# Design review of an antibody Fv against a BNR/Asp-box repeat protein

Target, a BNR/Asp-box repeat sequence from Actinomycetota: MTGTSLVFVECALGIVAVDLDGEAVVGFASDARLERPALELALPLVLDADVHGSTVVAVVDRRPPLIVSSDGGGSWREAGGGLPPGRAVAISPQHPDRILFATAERLYLSEDGGRFWRALAPELIDVTRVAWDAGE

Starting Fv: VH: QVQLVQSGAEVKKPGSSVKVSCKASGYTFKYAMYHWVRQAPGQGLEWMGIIAPIYNITYYNQRFKGRVTITADESTSTAYMELSSLRSEDTAVYYCARSTKGDQALDYWGQGTLVTVSS VL: DIVMTQTPLSLSVTPGQPASISCRSSQSLVYNNGNNLLHWYLQKPGQSPQLLIYKASNRFSGVPDRFSGSGSGTDFTLKISRVEAEDVGVYYCMQGLNWPLTFGQGTKLEIK

Predicted structure:
Amino acid sequence: MTGTSLVFVECALGIVAVDLDGEAVVGFASDARLERPALELALPLVLDADVHGSTVVAVVDRRPPLIVSSDGGGSWREAGGGLPPGRAVAISPQHPDRILFATAERLYLSEDGGRFWRALAPELIDVTRVAWDAGE
Amino acid sequence: QVQLVQSGAEVKKPGSSVKVSCKASGYTFKYAMYHWVRQAPGQGLEWMGIIAPIYNITYYNQRFKGRVTITADESTSTAYMELSSLRSEDTAVYYCARSTKGDQALDYWGQGTLVTVSS
Amino acid sequence: DIVMTQTPLSLSVTPGQPASISCRSSQSLVYNNGNNLLHWYLQKPGQSPQLLIYKASNRFSGVPDRFSGSGSGTDFTLKISRVEAEDVGVYYCMQGLNWPLTFGQGTKLEIK
Repeated sequence: MTGTSLVFVECALGIVAVDLDGEAVVGFASDARLERPALELALPLVLDADVHGSTVVAVVDRRPPLIVSSDGGGSWREAGGGLPPGRAVAISPQHPDRILFATAERLYLSEDGGRFWRALAPELIDVTRVAWDAGE
Repeated sequence: QVQLVQSGAEVKKPGSSVKVSCKASGYTFKYAMYHWVRQAPGQGLEWMGIIAPIYNITYYNQRFKGRVTITADESTSTAYMELSSLRSEDTAVYYCARSTKGDQALDYWGQGTLVTVSS
Repeated sequence: DIVMTQTPLSLSVTPGQPASISCRSSQSLVYNNGNNLLHWYLQKPGQSPQLLIYKASNRFSGVPDRFSGSGSGTDFTLKISRVEAEDVGVYYCMQGLNWPLTFGQGTKLEIK
């Protein structure tokens, strides 16, 4: 099974595609790859958020930089202890336990719904948005 | 001071290839992107493609796909453009230009390299 | 490809008089952050192009304040409040939104 698992990142150099398996920037991409429905939360300090089913993940302007809900925003837990300030977050539409989190300089991946995070290899510059490949 | 210095003019036969260099100085090479733009005599500007050396990724204008190759050598702070299967219509001045932001404003340009294709 | 159309293609101006150049794109150049990704360049005789205005209205470093840019969406204007002899050359608009990047046909400015 050798599928390309792509994510798309808006950064200072434009929009790039990152291959999660190889942990490398592999090409340029278009703004269309970053489209998703707007999500507004009635919570203070939210910089970005994403939703899949009853799971909501939000980047907050505080430490730790993430909060996660499993009940559609009814209750929240902190996530991303020890991670730097966040810029963006995206839940995999195909595998909602996979969550991508970005700081200004790095991508982090959780494979367990935001409990544990690992840094991805690519160094980035001034990240502002991230998205999973819709056809993943 | 930001500077892009290109290789000298070339005269080429149809069917051959040309490789133009663009040496950068005055800033950190890998954090900029490098574009190639050409201008036929008396004509406007035509964008050929881009490289981001930090990731070694490229994008080419489809009008040139298959004939243009853009590369970079970080150790010499130099970007290159190679155009193959030259035709008389490829006679032009070839410019390198840089951008440092996703808005793709081309803030500094090389001096240009005249490539003349004649039989 | 986004088509960029400049008008006029040629302009002859008495020194000290204003000049205005229009650029129209076949698609909106507004990016998701509200920025208009349209840039203006001047190519003086025998020289490389040089950046004048980026993102529709921002003057590049060292560009005199007699140059100004305006517009949004698909319609953009470059204005020179008082033309000087050093302003002679060809002016190009360029969109930075989608690849391939594309230029207008150019507007040649001459002094009469």

Antibody residues carry H: (heavy) or L: (light), and target residues have no prefix. Numbering is sequential along each chain. All structures and binding outcomes were computed, and none was measured.

The site combined strands and loops. Phe28 lay against H:Met33, H:Ile50, H:Ala52, H:Ile57 and L:Trp99, while the heavy chain also covered Leu13, Val25 to Gly27 and Ile125. H:Tyr55 and H:Gly102 hydrogen-bonded to the target backbone, and L:Tyr31 met the acidic Glu10 and Asp31. Each variant was built on and compared with the best design so far, called the reference.

1. H:A52Y/H:T58F was predicted to be strongly deleterious. In CDR-H2, H:Ala52 had rested against Phe28, which H:Thr58 only grazed. The variant could not be placed reliably on the target. A tyrosine may have crowded Phe28, but the two mutations were not separated.

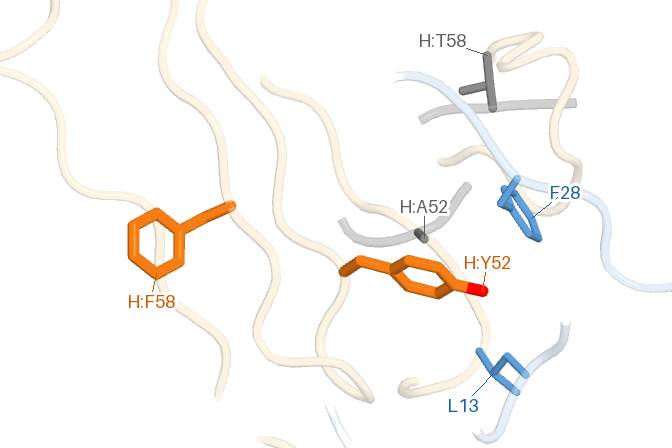
H:A52Y/H:T58F beside Leu13 and Phe28, with old side chains in gray, new ones in orange and target residues in blue. In every panel, a dashed line is a polar contact in that particular model; some don't hold up in repeat predictions, and the text doesn't count them.

2. L:Y31D was predicted to be beneficial and became the reference. The CDR-L1 tyrosine had hydrogen-bonded to Glu10 and lain against the target's Asp31, whereas the new aspartate made no lasting contact. Hydrogen bonds appeared elsewhere, from L:Asn33 and the L:Asn32 backbone to Arg129, and from H:Gln104 to the Leu13 backbone. Removing the ring may have let these residues settle closer to the target.

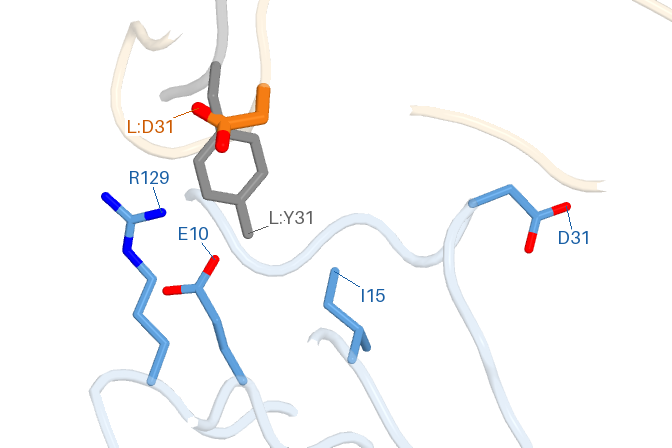
L:Y31D with the target's Glu10, Ile15, Asp31 and Arg129.

3. For H:I54Y/L:N98T, the prediction was strongly deleterious. H:Ile54 in CDR-H2 had only brushed Leu13 and Ile125, as L:Asn98 in CDR-L3 had Ser30 and Asp31. No dependable complex emerged, and such light contacts did not explain so large a loss.

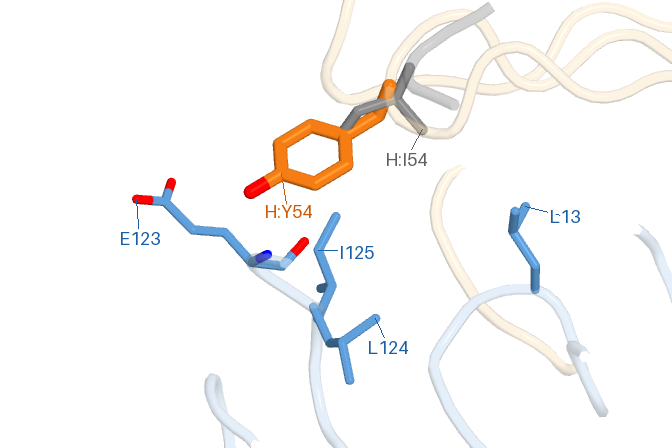
H:I54Y near Leu13, Glu123, Leu124 and Ile125.

4. H:Y55M/L:W99S was predicted to be highly deleterious. H:Tyr55 had covered Leu13 and Val25 while hydrogen-bonding to the Glu123 backbone. L:Trp99 had lain against Phe28 and Ser30 and hydrogen-bonded to the latter. The new binding mode was uncertain, but methionine lacks tyrosine's hydroxyl and serine cannot fill the space of an indole, so either loss could have mattered.

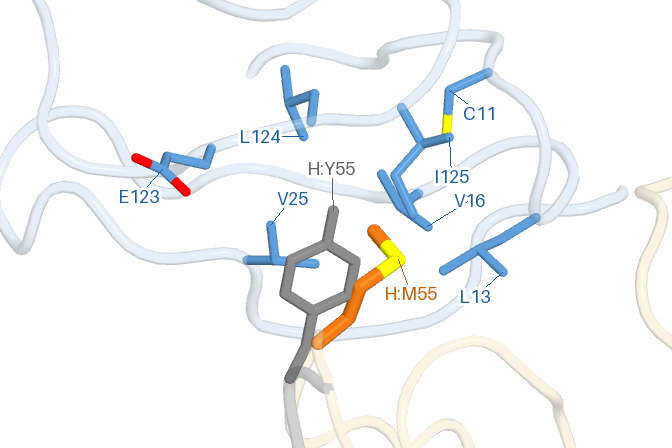
H:Y55M, laid onto the reference pose, near Leu13, Val25 and Glu123.

5. A strongly deleterious effect was predicted for H:Y55E/L:N33K, whose position on the target was unresolved. Glutamate replaced a ring beside the nonpolar Leu13 and Val25, where a charge would be costly to bury. Lysine replaced a hydrogen-bond partner of Arg129 and may have repelled that arginine.

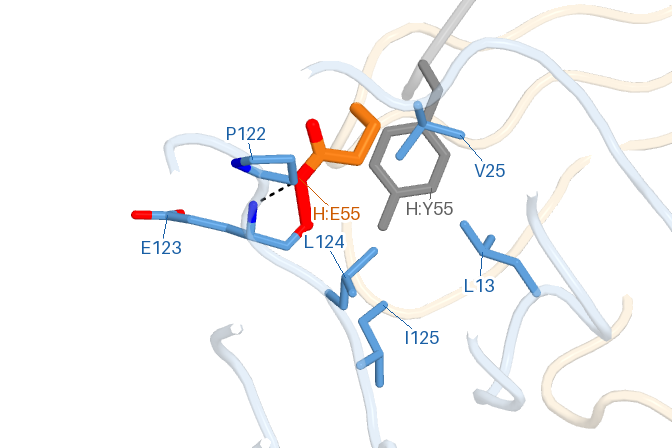
H:Y55E among Leu13, Val25, Glu123 and Ile125.

6. H:G102Y/L:N33F was predicted to be severely deleterious and gave no trustworthy complex. H:Gly102 in CDR-H3 had formed a backbone-to-backbone hydrogen bond with Ala12, a close approach that may leave little room for a ring. Phenylalanine also lacks the amide with which L:Asn33 had engaged Arg129.

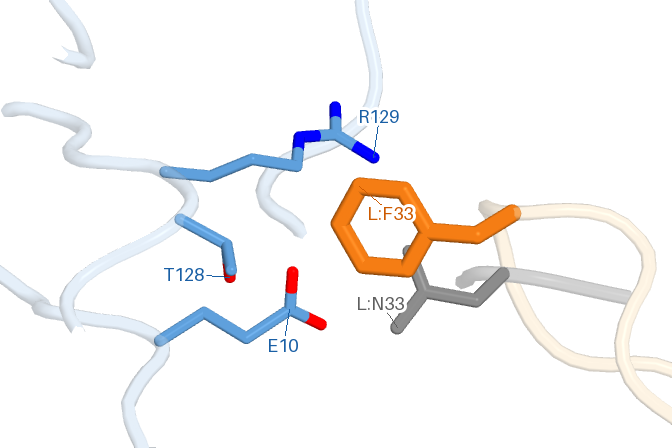
L:N33F beside Glu10, Thr128 and Arg129.

7. H:N56D/L:N98Q was predicted to be neutral and was not kept. Neither residue at H:56 made steady contact, and L:Gln98 grazed Asp31 where the asparagine had grazed both Ser30 and Asp31. The bond from H:Gln104 to the Leu13 backbone disappeared without evident net cost. These modest changes were probably tolerated because they lay at the margins of the site.

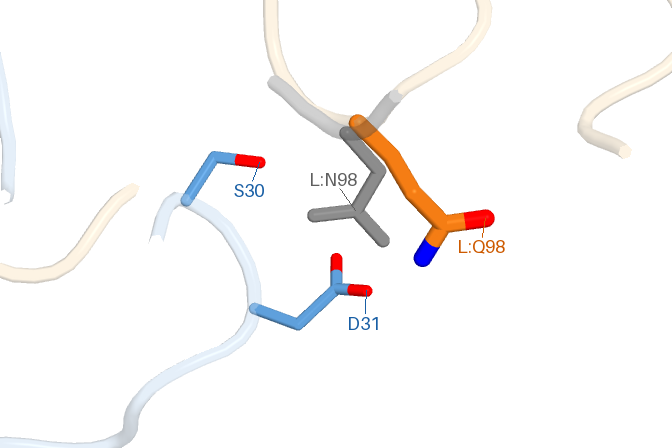
L:N98Q next to the target's Ser30 and Asp31.

8. Together, H:I57N/H:G102H were predicted to be strongly deleterious. H:Ile57 had stretched along the strand from Val25 to Phe28, and H:Gly102 had bonded to Ala12. New contacts could not be assigned. Asparagine may have been too polar for that strand, histidine too bulky for the glycine's place, or both.

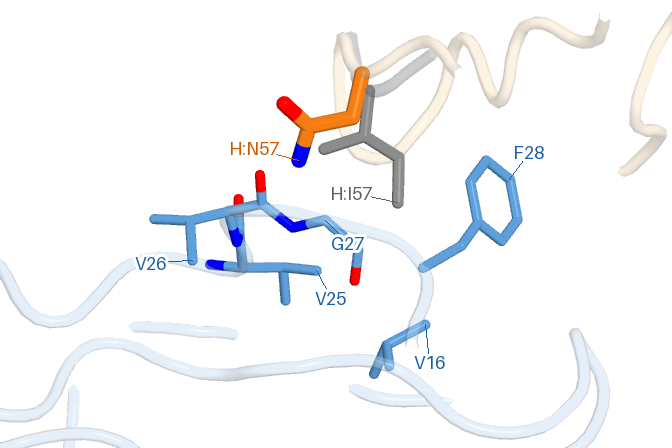
H:I57N, superimposed on the reference pose, with Val16 and Val25 to Phe28.

9. H:M33A/H:A52N was predicted to be highly deleterious. H:Met33 in CDR-H1 had bridged Leu13 and Phe28, and H:Ala52 had also touched Phe28. The variant had no well-defined placement. Shortening one side chain and making the other polar plausibly spoiled the hydrophobic seat for that ring.

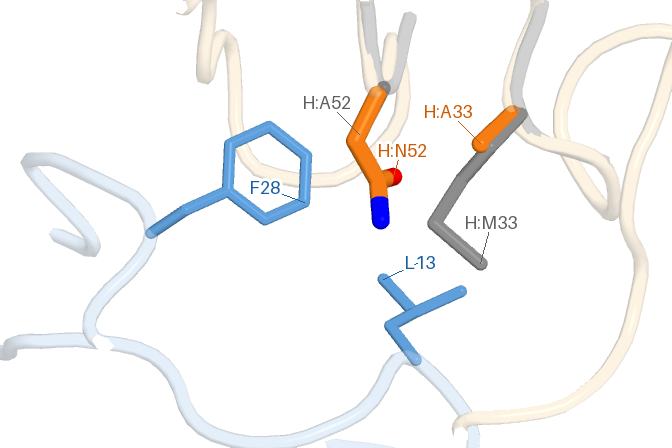
H:M33A/H:A52N, laid onto the reference pose, around Leu13 and Phe28.

10. H:I57V/L:N33D was predicted to be beneficial, and both mutations joined L:Y31D in the reference. Valine kept the contacts from Val25 to Phe28. L:Asp33 turned the hydrogen bond with Arg129 into a salt bridge, although it sat near the like-charged Glu10. L:Trp99 gave up its packing against Ser30 and gained a hydrogen bond to the Ala29 backbone. The salt bridge was a plausible contributor, but this pair alone could not apportion the gain.

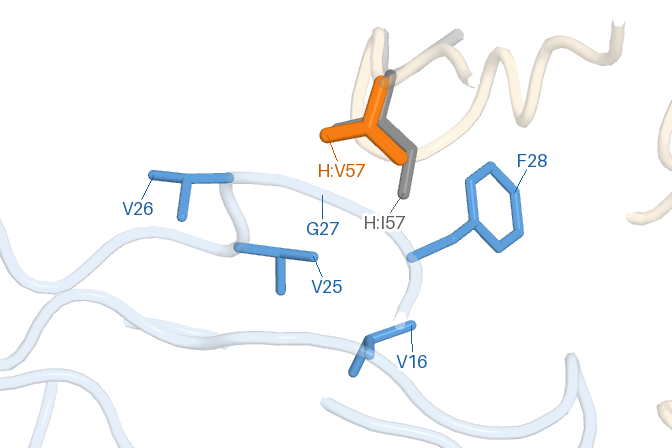
H:I57V with Val16 and the strand from Val25 to Phe28.

11. The prediction for L:N32S/L:W99S was strongly deleterious. L:Asn32 had lain against the target's Asp31 and hydrogen-bonded to it and to Arg129, while L:Trp99 had held Phe28 and Ala29. No reliable arrangement was found. Sharing L:W99S with variant 4 cast suspicion on the loss of the indole, though that mutation was never tested alone.

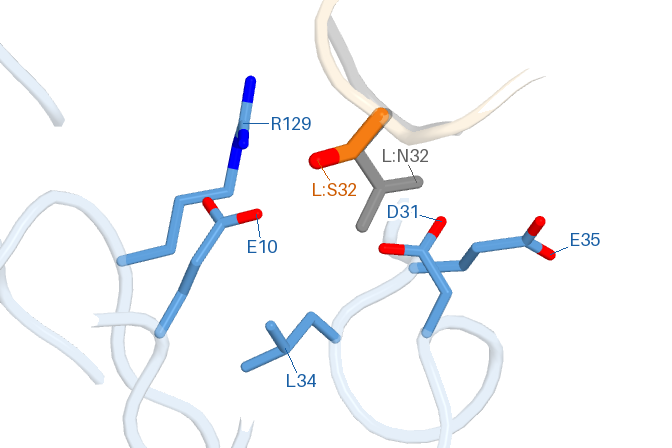
L:N32S, overlaid on the reference pose, with the target's Glu10, Asp31, Leu34 and Arg129.

12. H:V57I alone was predicted to be deleterious, so valine stayed. Isoleucine touched the same strand residues, but L:Trp99 lost its bond to Ala29 and returned to Ser30. Valine was therefore preferred in this background, perhaps because the larger side chain subtly shifted the fit around Phe28.

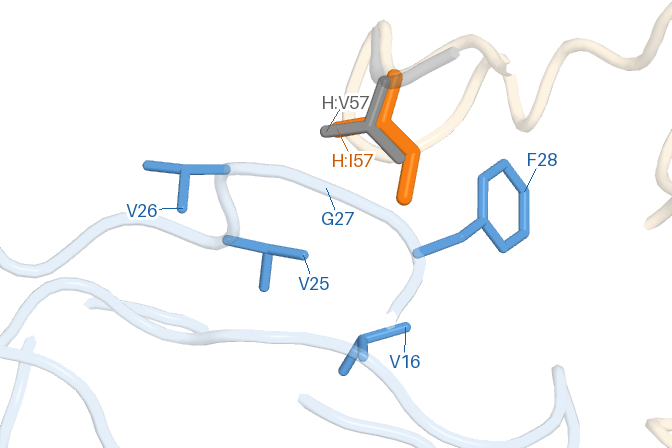
H:V57I beside Val16 and Val25 to Phe28.

13. A deleterious effect was predicted for L:D33E. Glutamate lost the salt bridge to Arg129 yet remained near Glu10. The extra methylene apparently misplaced the carboxylate, preserving the repulsion without the attraction.

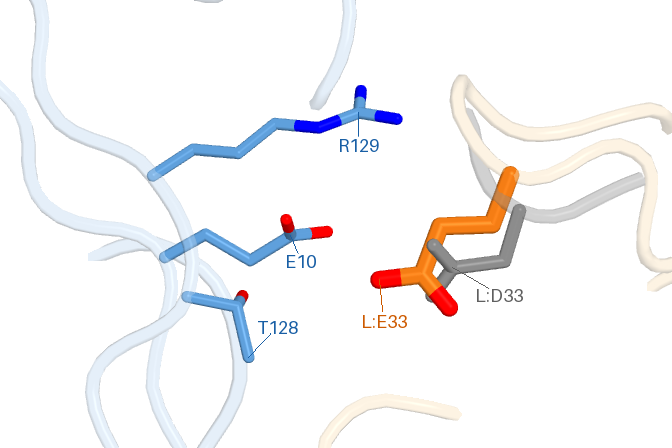
L:D33E with Glu10, Thr128 and Arg129.

14. H:V57T/L:D31Q was predicted to be severely deleterious, and its binding geometry was uncertain. H:Val57 had covered Val25 to Phe28, while L:Asp31 had only skimmed the target's Asp31. Threonine resembles valine in shape but brings a hydroxyl to a largely nonpolar contact. Glutamine may also have restored some of the bulk removed with L:Tyr31.

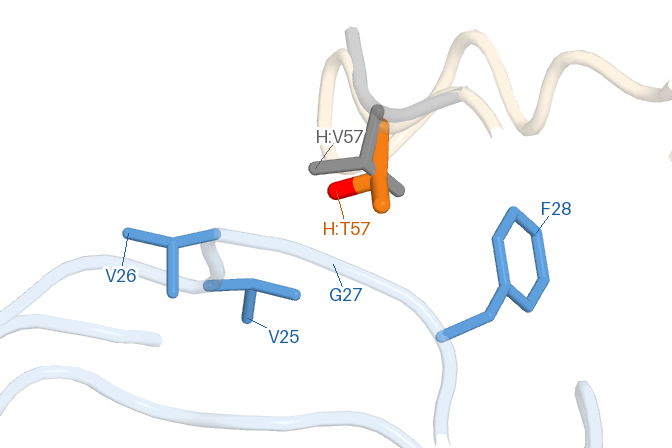
H:V57T, placed on the reference pose, along Val25 to Phe28.

15. On its own, H:G102P was predicted to be strongly deleterious. Proline rested against Ala12 but lost the glycine's backbone hydrogen bond, and L:Trp99 traded its Ala29 bond for contact with Ser30. Proline has no amide hydrogen and restricts backbone angles. Together with the tyrosine and histidine variants, this suggested that the loop needed glycine's small size or flexibility to pair with Ala12.

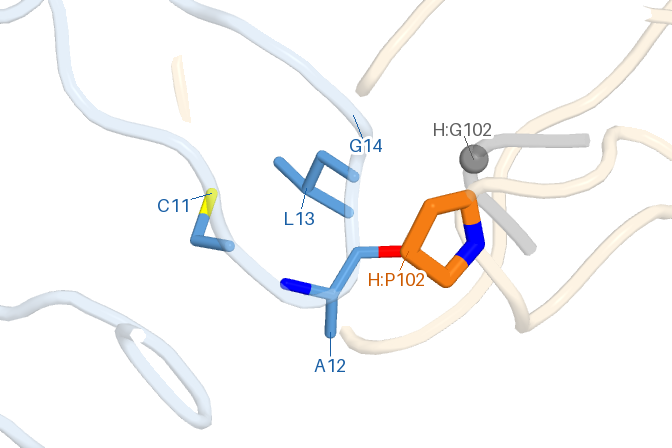
H:G102P beside Cys11, Ala12, Leu13 and Gly14.

16. H:V57I/H:Q104Y was predicted to be beneficial and became the reference. H:Ile57 covered the same strand residues as valine. In CDR-H3, H:Tyr104 kept a hydrogen bond to the Leu13 backbone and added packing against that leucine. Because H:V57I alone had been deleterious on the same reference, the gain was attributable to the tyrosine, probably through its added nonpolar contact.

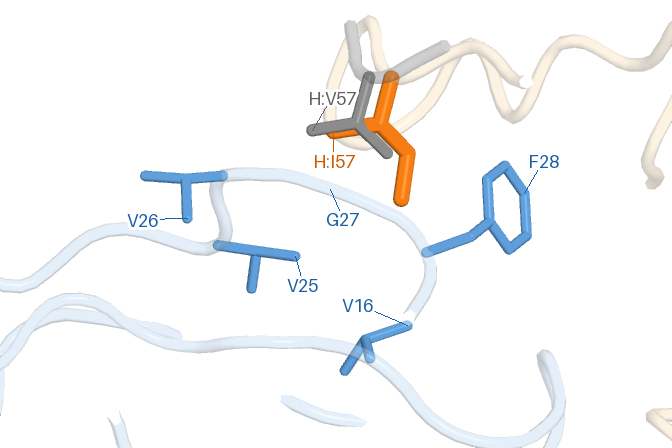
H:V57I with Val16, Val25, Val26, Gly27 and Phe28.

17. H:M33G/H:I54L was predicted to be deleterious and was not kept. Glycine lost the methionine's contact with Phe28 and scarcely reached Leu13, whereas H:Leu54 sat more firmly against Leu13 and Ile125. H:Ala52 reached Leu13, and Glu123 gained a salt bridge from H:Lys30 and a hydrogen bond from H:Tyr31. However, H:Ile57 lost Val25, H:Tyr59 lost Phe28 and L:Trp99 lost its Ala29 bond. The new contacts seemingly could not repay the looser packing around Phe28.

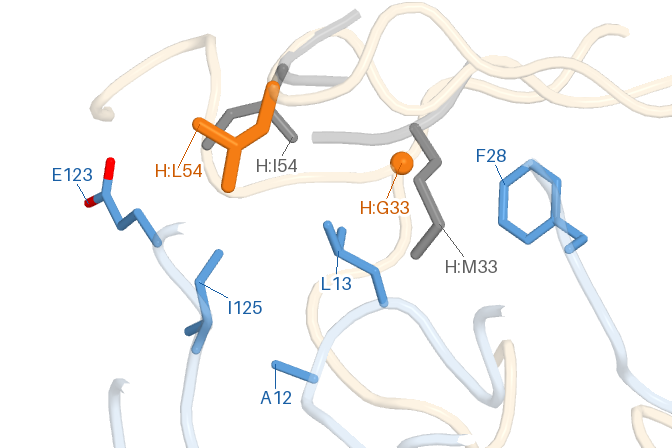
H:M33G/H:I54L with Ala12, Leu13, Phe28, Glu123 and Ile125.

The best design overall was variant 16: VH: QVQLVQSGAEVKKPGSSVKVSCKASGYTFKYAMYHWVRQAPGQGLEWMGIIAPIYNITYYNQRFKGRVTITADESTSTAYMELSSLRSEDTAVYYCARSTKGDYALDYWGQGTLVTVSS VL: DIVMTQTPLSLSVTPGQPASISCRSSQSLVDNDGNNLLHWYLQKPGQSPQLLIYKASNRFSGVPDRFSGSGSGTDFTLKISRVEAEDVGVYYCMQGLNWPLTFGQGTKLEIK

It differed from the start by H:Q104Y/L:Y31D/L:N33D, with H:57 back at isoleucine. Its interface was modelled with confidence, and its predicted binding was far better than that of the starting Fv.

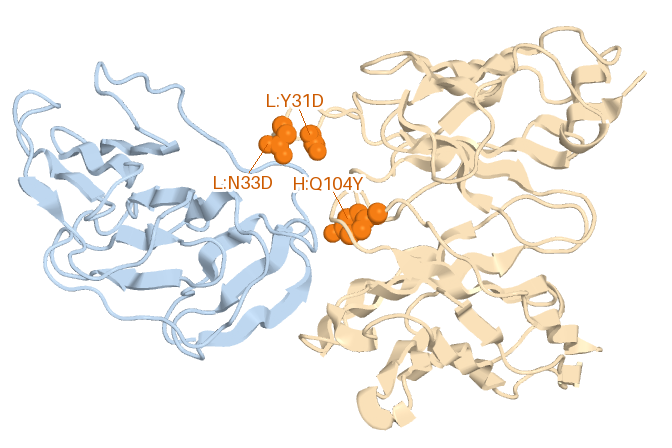
The final complex, with the target in pale blue, the Fv in pale orange and side chains that differ from the start as orange spheres.

The predictions favored a nonpolar enclosure for Phe28, built from H:Met33, H:Ile50, a small H:Ala52, H:Tyr59 and L:Trp99, with isoleucine or valine at H:57 along the strand. Around Leu13 they favored tyrosines at H:55 and H:104, each combining packing with a hydrogen bond to the target backbone, and glycine at H:102 to pair with Ala12. At the charged edge, they favored a short aspartate at L:31, L:Asn32 bonding to Glu10, Leu34 and Arg129, and aspartate at L:33 for the salt bridge to Arg129.

The clearest things to avoid were proline at H:102 and the longer glutamate at L:33. Paired mutations also argued, less directly, against polar replacements at H:52 or H:57, bulk at H:52 or H:102, a shortened H:33, loss of the rings at H:55 or L:99, and a basic or aromatic residue at L:33.